The binder covers a largely helical surface on a KTSC domain-containing protein from Chitinophagaceae, where hydrophobic and aromatic side chains lie among charged ones. It is an antibody Fv, made of heavy-chain (HC) and light-chain (LC) variable domains. All structures here are models of the two together, and the binding outcomes are predicted from them rather than measured.

Target sequence: MGKPVFTTKSTTIHRIDYNDKEKSMEIEFRSGNVYRYYDIPARLWKVFQLYIECEGSPGSFFNEYIKGQFTSEKIKDVNAEED

Starting binder: VH: EVQLLESGGGLVQPGGSLRLSCAASGFTIDDVNMSWVRQAPGKGLEWVSSILPLIGTTYYADSVKGRFTISRDNSKNTLYLQMNSLRAEDTAVYYCARTRVTSDGDVISMDVWGQGTTVTVSS VL: QAVLTQPASLSASPGASASLTCTLRSGINVGDKTIYWYQQKPGSPPQYLLRYYSDSDKQQGSGVPSRFSGSKDASANAGILLISGLQSEDEADYYCMIIHDKGHVFGGGTKLTVL

The two are predicted to dock like this:
Amino acid sequence: MGKPVFTTKSTTIHRIDYNDKEKSMEIEFRSGNVYRYYDIPARLWKVFQLYIECEGSPGSFFNEYIKGQFTSEKIKDVNAEED
Amino acid sequence: EVQLLESGGGLVQPGGSLRLSCAASGFTIDDVNMSWVRQAPGKGLEWVSSILPLIGTTYYADSVKGRFTISRDNSKNTLYLQMNSLRAEDTAVYYCARTRVTSDGDVISMDVWGQGTTVTVSS
Amino acid sequence: QAVLTQPASLSASPGASASLTCTLRSGINVGDKTIYWYQQKPGSPPQYLLRYYSDSDKQQGSGVPSRFSGSKDASANAGILLISGLQSEDEADYYCMIIHDKGHVFGGGTKLTVL
């Protein structure tokens, strides 16, 4: 299990947490909502890290290469959260 | 064993072209960020260009934009630098280097370097 | 103004410590940057030494002795490479590097002489 990446420069993404054993990626957005994306190859996560290291926008990478391309689940909804 | 081996350097006239190669062994070049860095005689290091794995995003130093093109051939595990419109100030030793992500999730920039190939631009 | 400034030379005695500075241009905060350090001996390619962002986010290159360490001096807006217990084989050129403006930027290098 790797360590979470926190982004201070992204207007949309706060935290990215990749689980190599599960091949899943949790993304916490600036809204506080959290989504889990399934079947994310470790290679794609490594490319994401390298992109961020080169000062690429995390939101842009997400929109281009992750959003809508992998099964996802909203696991925290700030507006609908109960109990 | 992880190794990088540059080739293709030589003597070329101003305005000429040259293509450098960097053969990688011990790892897959499309799993890492690959870079070209040059060093003019008696001078310091100057980053030239980089290419990201998979998505192929490229970056260039302002001094080479429009003249140099970085590319790779994954079937040959080889990085290239096409250099056009060469100038005397492009005279340098050209190194390739890799940037990778460790198993702990750390990004290590330019952790392995080749031995370099020499480009001389002279009339 | 150069993005990174390193002193051209530094001398220190065997067994002593050398503190090599890498000062960032005004407008770039050292606290926001990972500082990479490379060693180059005559006739050889550079070799990666270490990187430093913070005490909890740093990495030592494989085979690099623990007497090499990184830090930052926020008041000077500088990255620091500390080499303790200097040995004759530490005589080399040392380069710092940061990622800035979507590119890699090297300092001019410091020639360390051990005598």
């Amino acid at each position: 299990m790797g360590k979470p990446v926190f982004t201070t420069k992204s207007t949309t993404i706060h935290r990215i947490d990749y689980n190599d054993k599960e091949k899943s990626m949790e993304i916490e957005f600036r809204s506080g909502n959290v989504y889990r994306y399934y079947d994310i190859p470790a290679r794609l996560w490594k490319v994401f890290q390298l992109y961020i290291e080169c000062e690429g926008s995390p939101g842009s990478f997400f929109n281009e290469y992750i959003k809508g391309q992998f099964t996802s689940e909203k696991i925290k909804d700030v507006n609908a959260e109960e109990d | 064993e992880v190794q990088l081996l540059e080739s293709g350097g030589g003597l070329v006239q101003p305005g000429g072209s040259l293509r450098l190669s960097c053969a990688a062994s011990g790892f897959t070049i499309d799993d890492v960020n690959m870079s070209w860095v040059r060093q003019a005689p008696g001078k310091g290091l100057e980053w030239v260009s980089s290419i990201l794995p998979l998505i192929g995003t490229t970056y260039y130093a302002d001094s080479v934009k429009g003249r140099f093109t970085i590319s790779r051939d994954n079937s040959k595990n080889t990085l290239y630098l096409q250099m056009n419109s060469l100038r005397a100030e492009d005279t340098a030793v050209y190194y390739c280097a890799r940037t990778r992500v460790t198993s702990d999730g750390d990004v290590i920039s330019m952790d392995v370097w080749g031995q370099g190939t020499t480009v001389t631009v002279s009339s | 103004q150069a993005v990174l400034t390193q002193p051209a030379s530094l001398s220190a005695s065997p067994g002593a410590s050398a503190s090599l500075t890498c000062t960032l241009r005004s407008g770039i905060n050292v606290g926001d940057k990972t500082i990479y350090w490379y060693q180059q001996k005559p006739g050889s390619p550079p070799q990666y030494l270490l990187r430093y962002y913070s005490d909890s986010d740093k990495q030592q290159g494989s085979g690099v002795p623990s007497r090499f360490s990184g830090s930052k001096d926020a008041s000077a807006n500088a990255g620091i490479l500390l080499i303790s217990g200097l040995q004759s084989e530490d005589e080399a050129d040392y380069y710092c590097m940061i990622i800035h403006d979507k590119g890699h930027v090297f300092g001019g290098g410091t020639k360390l002489t051990v005598l």

Numbering runs sequentially along each chain, without an antibody numbering scheme. Binder residues are marked HC or LC, and unmarked residues belong to the target. Each variant is built on and compared with the baseline, the best design so far.

## Variant 1: HC 55, HC 109 and LC 103

What happens when the starting binder takes HC Ile55Tyr in CDR-H2, HC Ser109Thr in CDR-H3 and LC Gly103Ser in CDR-L3?

The variant is predicted to bind better and becomes the baseline. HC Tyr55 keeps the isoleucine's packing against the target's Val47, Phe61 and Tyr65, trading Tyr51 for Leu44, while HC Leu52 loses Leu50. HC Thr109 forms a hydrogen bond to Glu53 that serine lacks, and LC 103 has no stable contact either way. The new bond may help, but the credit cannot be divided among the swaps.

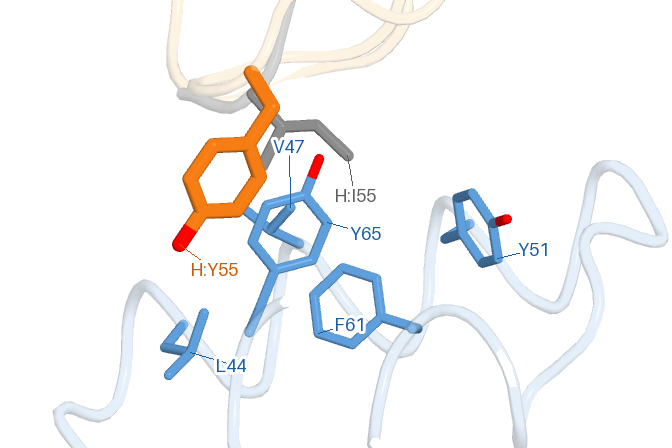
HC Ile55Tyr, with the old side chain in gray, the new one in orange and target residues Leu44, Val47, Tyr51, Phe61 and Tyr65 in blue. These views use one predicted model apiece and draw its polar contacts as dashes; the description keeps to bonds found in a majority of the models.

## Variant 2: LC 34

How does LC Thr34Lys, in CDR-L1, change the prediction?

Predicted affinity is higher, and the swap is carried forward. Threonine has no lasting contact with the target, whereas the longer, positively charged lysine forms a salt bridge with Glu53. That pairing appears to outweigh the loss of a salt bridge between HC Asp106 and the target's Lys3.

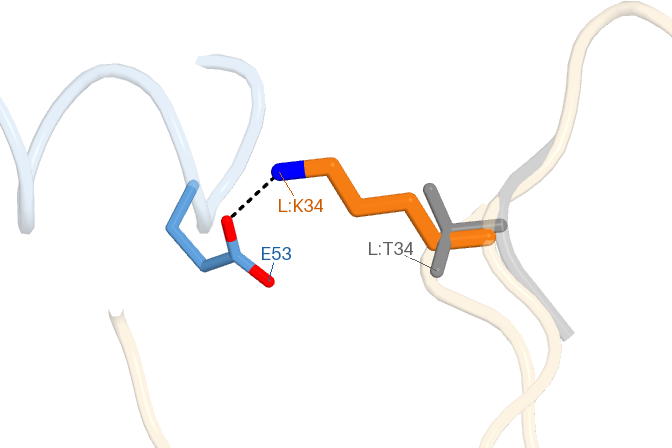
LC Thr34Lys beside the target's Glu53.

## Variant 3: HC 31, LC 99 and LC 101

Where does a variant rank with HC Asp31Glu in CDR-H1, plus LC Ile99Lys and LC Asp101His in CDR-L3?

It scores far below the baseline. HC Glu31 keeps the negative charge but loses the salt bridge to Arg43, only grazing Leu50. LC Ile99 lies against Glu53, Cys54 and Glu55; the lysine retains just Glu53, though it adds a salt bridge there. LC His101 preserves the backbone hydrogen bond to Glu55. The new charge pair apparently cannot make up for the combined losses.

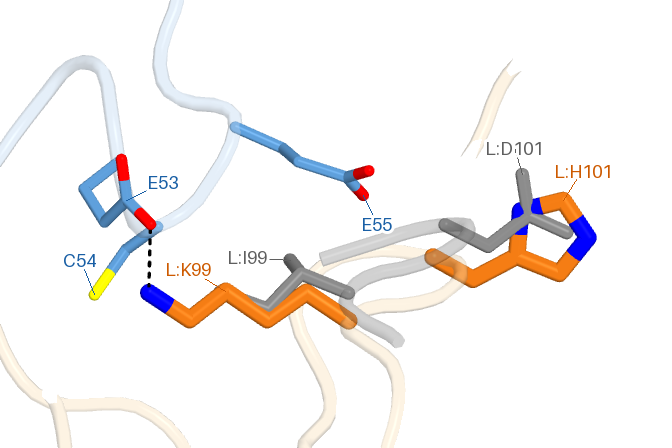
LC Ile99Lys and LC Asp101His with target residues Glu53, Cys54 and Glu55.

## Variant 4: HC 55

What does HC Tyr55Ile, a return to the starting residue in CDR-H2, do alone?

Predicted affinity is about the same, so the baseline keeps tyrosine. Isoleucine again exchanges Leu44 for Tyr51 while holding Val47, Phe61 and Tyr65, and HC Leu52 regains Leu50. This hydrophobic patch seems to accept either side chain, which suggests that the gain in variant 1 owes more to its other swaps.

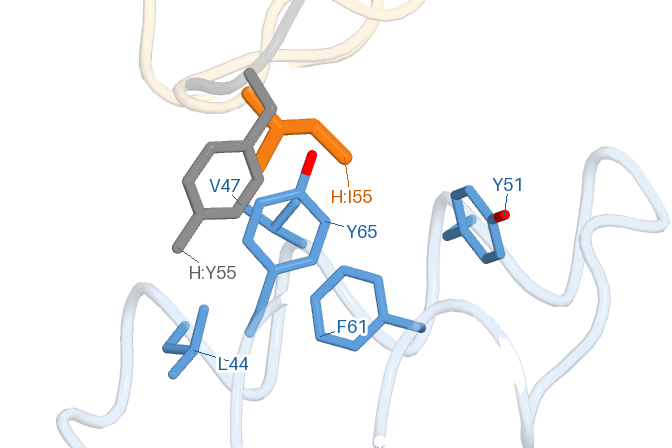
HC Tyr55Ile among the target's Leu44, Val47, Tyr51, Phe61 and Tyr65.

## Variant 5: HC 59, HC 105 and LC 102

How do HC Tyr59Val in CDR-H2, HC Gly105Asn in CDR-H3 and LC Lys102Val in CDR-L3 fare together?

By the model, this variant is far less likely to bind. HC Val59 no longer reaches Cys54, on which the tyrosine rests. LC Val102 gives up the lysine's hydrogen bonding with Glu55 and merely brushes that residue and Cys54. Since HC Asn105 retains the backbone hydrogen bond to Gln49, the shortened side chains are the likelier causes, though neither is tested alone.

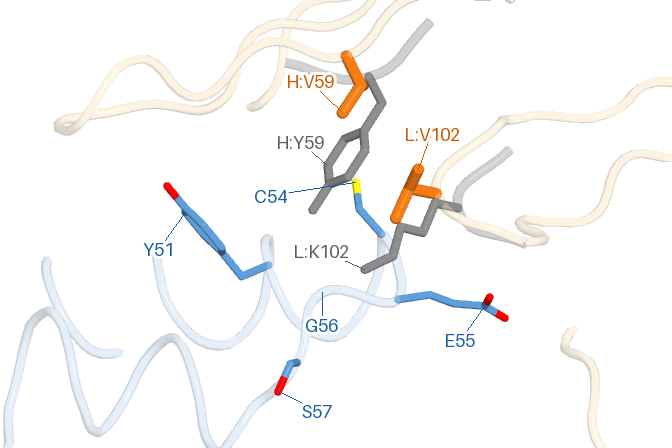
LC Lys102Val and HC Tyr59Val near target residues Tyr51, Cys54 and Glu55.

## Variant 6: HC 55

What is the effect of HC Tyr55Gly in CDR-H2?

The design is predicted to bind worse. With no side chain, glycine leaves Leu44, Val47 and Phe61 and only skims Tyr65, although neighboring HC Leu54 picks up Phe61 and Tyr65. HC Asp30 and HC Asp31 also lose their salt bridges to Arg43, the latter turning to Lys46. A substantial side chain here probably both covers the patch and helps hold the heavy chain in position.

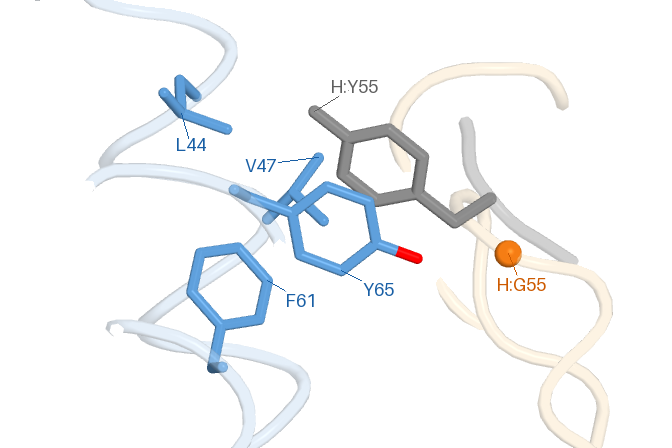
HC Tyr55Gly with the target's Leu44, Val47, Phe61 and Tyr65.

## Variant 7: LC 102

How does LC Lys102Arg, in CDR-L3, compare with the baseline?

The two score about level, and lysine stays. Arginine reproduces the backbone-mediated hydrogen bonding with Glu55 and adds some packing against it. Either long, basic side chain appears to serve, with no evident benefit from the extra contact.

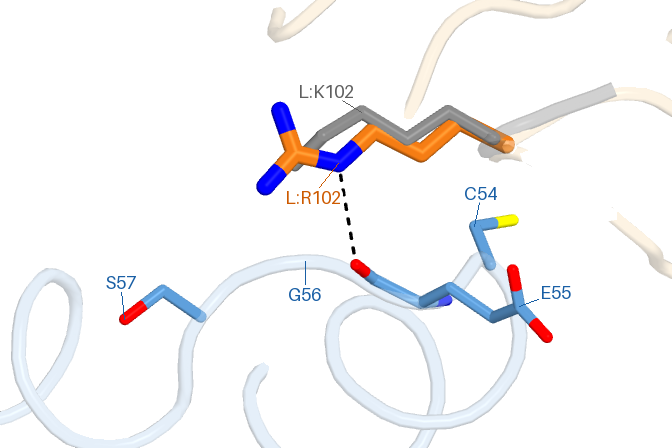
LC Lys102Arg alongside target residues Cys54, Glu55, Gly56 and Ser57.

## Variant 8: LC 99

What follows from making LC Ile99Tyr in CDR-L3?

Predicted affinity is lower. Tyrosine packs against Glu53, Cys54 and Glu55 just as isoleucine does, so the local contacts do not explain the drop. Elsewhere, HC Tyr55 loses Val47, a hint that the larger ring may alter how the binder sits.

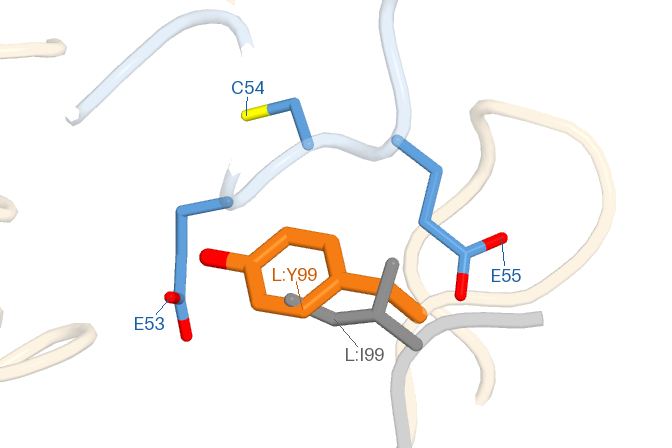
LC Ile99Tyr next to the target's Glu53, Cys54 and Glu55.

## Variant 9: HC 107

How does the design respond to HC Val107His in CDR-H3?

It is predicted to bind much worse. Histidine keeps the valine's contact with Glu53 and also reaches Gln49, but HC Gly105 loses its backbone hydrogen bond to that glutamine. In addition, HC Val101 comes away from Lys46 and HC Tyr55 from Val47. The bigger, more polar ring probably crowds the loop where it meets the helix, costing more than it adds.

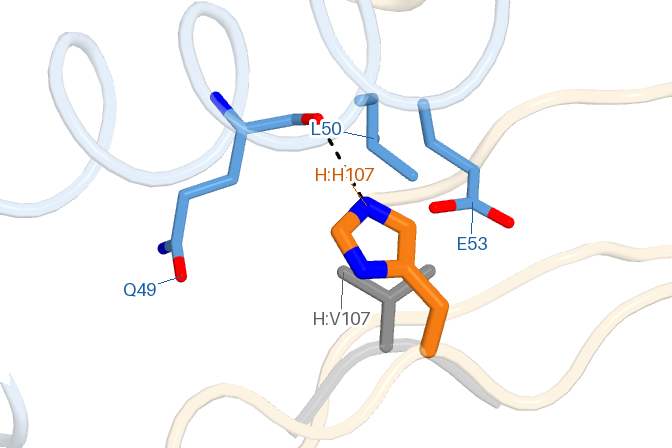
HC Val107His with target residues Gln49, Leu50 and Glu53.

## Variant 10: HC 32, HC 55 and LC 101

What comes of combining HC Val32Trp in CDR-H1, HC Tyr55Phe in CDR-H2 and LC Asp101Tyr in CDR-L3?

The combination scores far below the baseline. HC Val32 hardly meets Leu50, whereas the tryptophan lies against Lys46, which HC Val101 now loses. HC Phe55 retains all of the tyrosine's packing partners, and LC Tyr101 keeps the backbone hydrogen bond to Glu55. Tryptophan's bulk may disturb CDR-H3, but these modest contact changes leave so large a drop mostly unexplained.

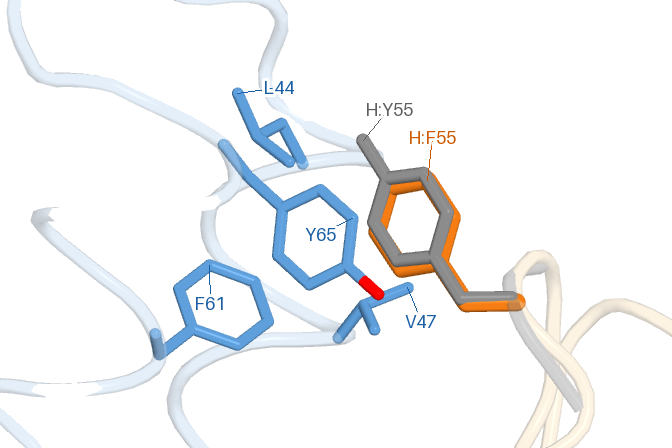
HC Tyr55Phe amid the target's Leu44, Val47, Phe61 and Tyr65.

## Variant 11: HC 32, HC 33 and HC 109

Where do HC Val32Thr and HC Asn33Leu in CDR-H1, with HC Thr109Gly in CDR-H3, leave the design?

By the model it is about as likely to bind, and the baseline stands. HC Leu33 extends the asparagine's contact with Leu50 to Cys54, while HC Thr32, like valine, only grazes Leu50. HC Gly109 forfeits the hydrogen bond to Glu53, and HC Tyr55 loses Val47. HC Asp30 and HC Asp31 drop their salt bridges to Arg43, the latter pairing with Lys46 instead. Gains and losses may roughly cancel.

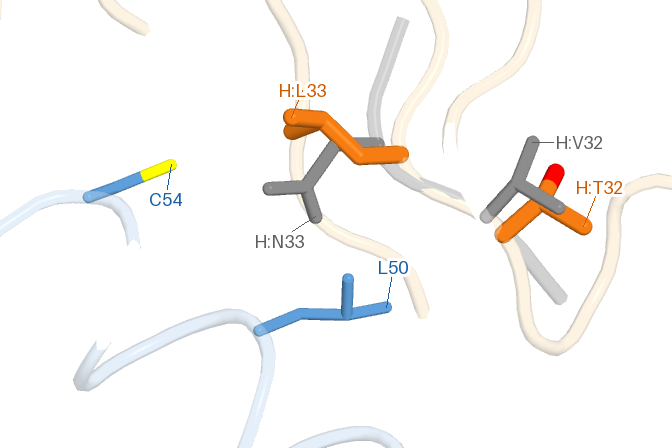
HC Asn33Leu and HC Val32Thr near target residues Leu50 and Cys54.

## Variant 12: HC 32, HC 55 and LC 99

What is predicted for HC Val32Thr and HC Tyr55Phe when they come with LC Ile99Asn in CDR-L3?

Predicted affinity is far lower. The model cannot place this binder reliably, so its contacts are unknown. A small polar asparagine may be a poor substitute for isoleucine's packing on Glu53, Cys54 and Glu55. However, HC Phe55 is also present in variant 10, and no single swap can be blamed.

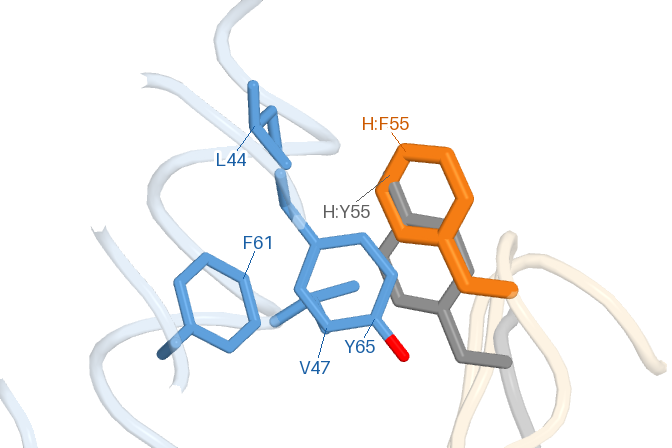
HC Tyr55Phe shown with the target's Leu44, Val47, Phe61 and Tyr65.

## Variant 13: HC 33, HC 55 and HC 108

How does a variant rank with HC Asn33Leu, HC Tyr55Ile and HC Ile108Thr, one swap in each heavy-chain CDR?

It scores above the baseline and replaces it, carrying all three swaps forward. HC Leu33 adds Cys54 to the contact with Leu50, setting a nonpolar side chain against nonpolar partners. HC Ile55 gives up Leu44 but holds Val47, Phe61 and Tyr65, and HC Leu52 recovers Leu50. LC Lys33 is no longer near the target's like-charged Lys9. HC 108 has no stable contact before or after. As HC Tyr55Ile alone changes little, the leucine is a plausible contributor, though an indirect effect of HC Thr108 remains possible.

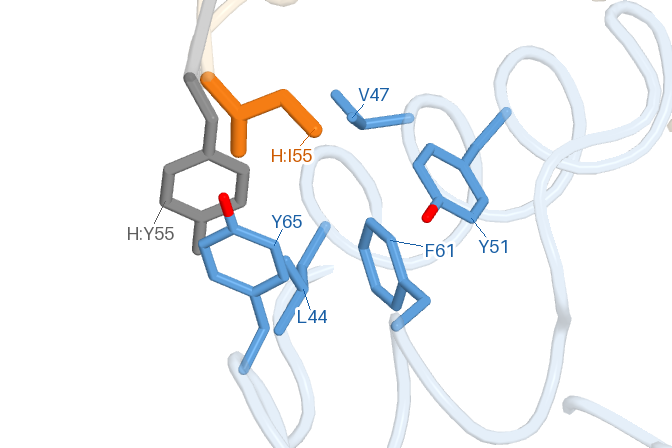
HC Tyr55Ile with target residues Leu44, Val47, Tyr51, Phe61 and Tyr65.

## Variant 14: LC 32

What does the model make of LC Asp32Phe in CDR-L1?

The variant is predicted to bind about as well, and the swap is not kept. Aspartate makes only glancing contact with Lys9, and phenylalanine finds no steady partner. LC Lys33 is again close to Lys9, at no clear cost. LC 32 seems too peripheral for this change to matter much.

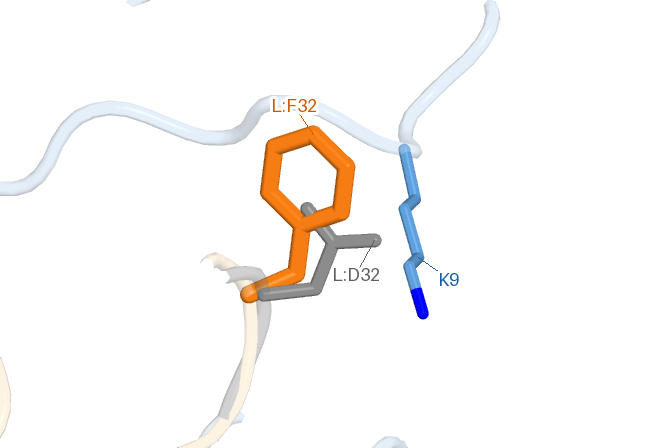
LC Asp32Phe and the target's Lys9.

## Variant 15: HC 31, HC 55 and LC 36

What happens with HC Asp31Arg in CDR-H1, HC Ile55Val in CDR-H2 and LC Tyr36Thr in CDR-L1?

The model finds this variant far less likely to bind and gives no dependable arrangement for the complex. Only the old contacts offer clues. Arginine puts a positive charge where aspartate pairs with Arg43, valine offers less surface to the hydrophobic patch, and threonine is probably too short for the tyrosine's hydrogen bond to Glu53. Any of these could contribute.

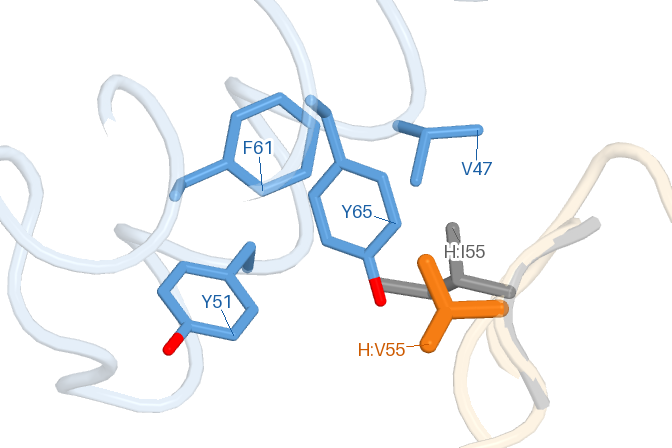
HC Ile55Val, laid onto the baseline's pose, with target residues Val47, Tyr51, Phe61 and Tyr65.

## Variant 16: LC 36, LC 99 and LC 101

How does LC Tyr36Lys in CDR-L1 fare alongside LC Ile99Phe and LC Asp101Lys in CDR-L3?

Together they score below the baseline. LC Lys36 replaces a hydrogen bond to Glu53 with a salt bridge, LC Phe99 keeps the isoleucine's partners, and LC Lys101 maintains the backbone bond to Glu55. HC Ile55 even gains Tyr51, so the contacts give no clear reason for the decline. An awkward aromatic fit, as suspected in variant 8, or repulsion among the light chain's lysines might be responsible.

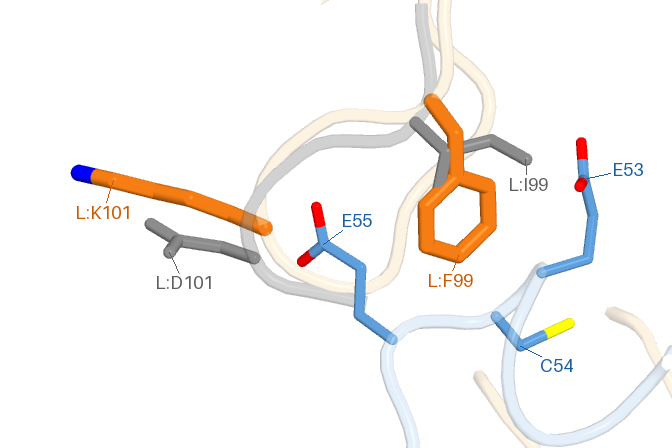
LC Ile99Phe and LC Asp101Lys beside the target's Glu53, Cys54 and Glu55.

## Variant 17: HC 59, HC 101 and HC 107

What results from HC Tyr59Phe in CDR-H2, with HC Val101Ala and HC Val107Thr in CDR-H3?

Predicted affinity is essentially unchanged, and the baseline stays. HC Phe59 still rests on Cys54, suggesting that the ring matters more than the hydroxyl. HC Ala101 retains Lys46, Gln49 and Leu50, while HC Thr107 loosens the contact with Glu53. The backbone hydrogen bond to Gln49 passes from HC Gly105 to HC Thr102, HC Ser103 meets Asp20, and HC Ile55 gains Tyr51. CDR-H3 seems able to adjust around small replacements.

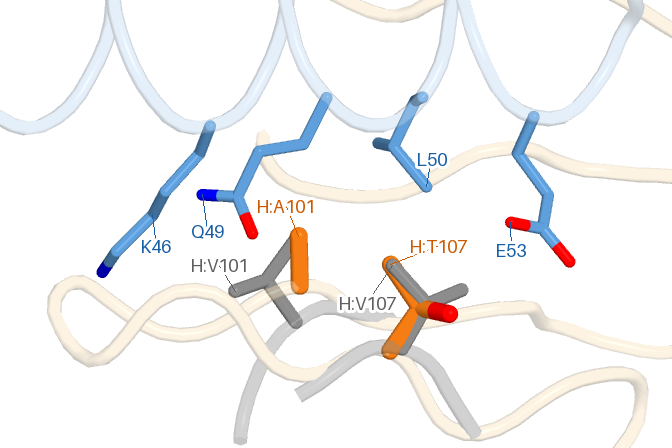
HC Val101Ala and HC Val107Thr with target residues Lys46, Gln49, Leu50 and Glu53.

## The best design and what the target favors

Variant 13 is the best overall and is predicted to bind far better than the start. It carries HC Asn33Leu, HC Ile108Thr, HC Ser109Thr, LC Thr34Lys and LC Gly103Ser, and its interface is modeled with confidence.

Final binder: VH: EVQLLESGGGLVQPGGSLRLSCAASGFTIDDVLMSWVRQAPGKGLEWVSSILPLIGTTYYADSVKGRFTISRDNSKNTLYLQMNSLRAEDTAVYYCARTRVTSDGDVTTMDVWGQGTTVTVSS VL: QAVLTQPASLSASPGASASLTCTLRSGINVGDKKIYWYQQKPGSPPQYLLRYYSDSDKQQGSGVPSRFSGSKDASANAGILLISGLQSEDEADYYCMIIHDKSHVFGGGTKLTVL

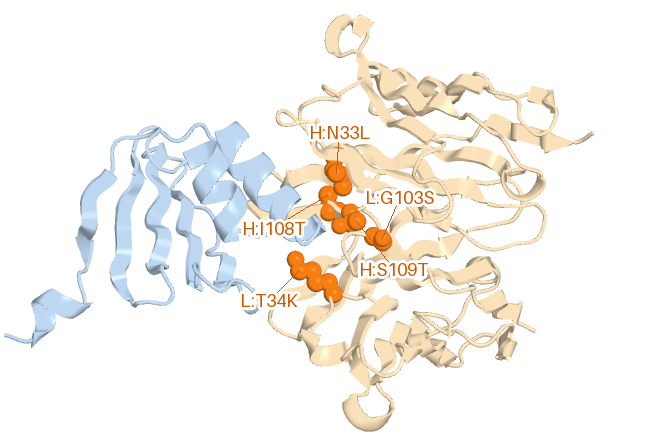
The whole final complex, with the target in pale blue, the binder in pale orange and side chains that differ from the start as orange spheres.

The predictions favor a hydrophobic center with matched charges on either side. In the center, HC Leu33, HC Leu52, HC Pro53, HC Leu54 and HC Ile55 cover the target's Val47, Leu50, Tyr51, Cys54, Phe61 and Tyr65. Isoleucine or tyrosine suits HC 55, an aromatic ring appears to suit HC 59, and isoleucine is preferred at LC 99.

On one side, acidic HC Asp30 and HC Asp31 pair with Arg43. On the other, the target's glutamates favor positive charges and hydrogen-bond donors: LC Lys34 and LC Tyr36 for Glu53, and LC Lys33 with lysine or arginine at LC 102 for Glu55. LC Lys34 has the clearest support, since it raises predicted affinity by itself.

The predictions argue against glycine at HC 55, tyrosine at LC 99 and histidine at HC 107, where a compact side chain seems to fit best. Less directly, the combined swaps warn against replacing HC Asp31, adding bulk at HC 32, or shortening HC 59, LC 36 or LC 102.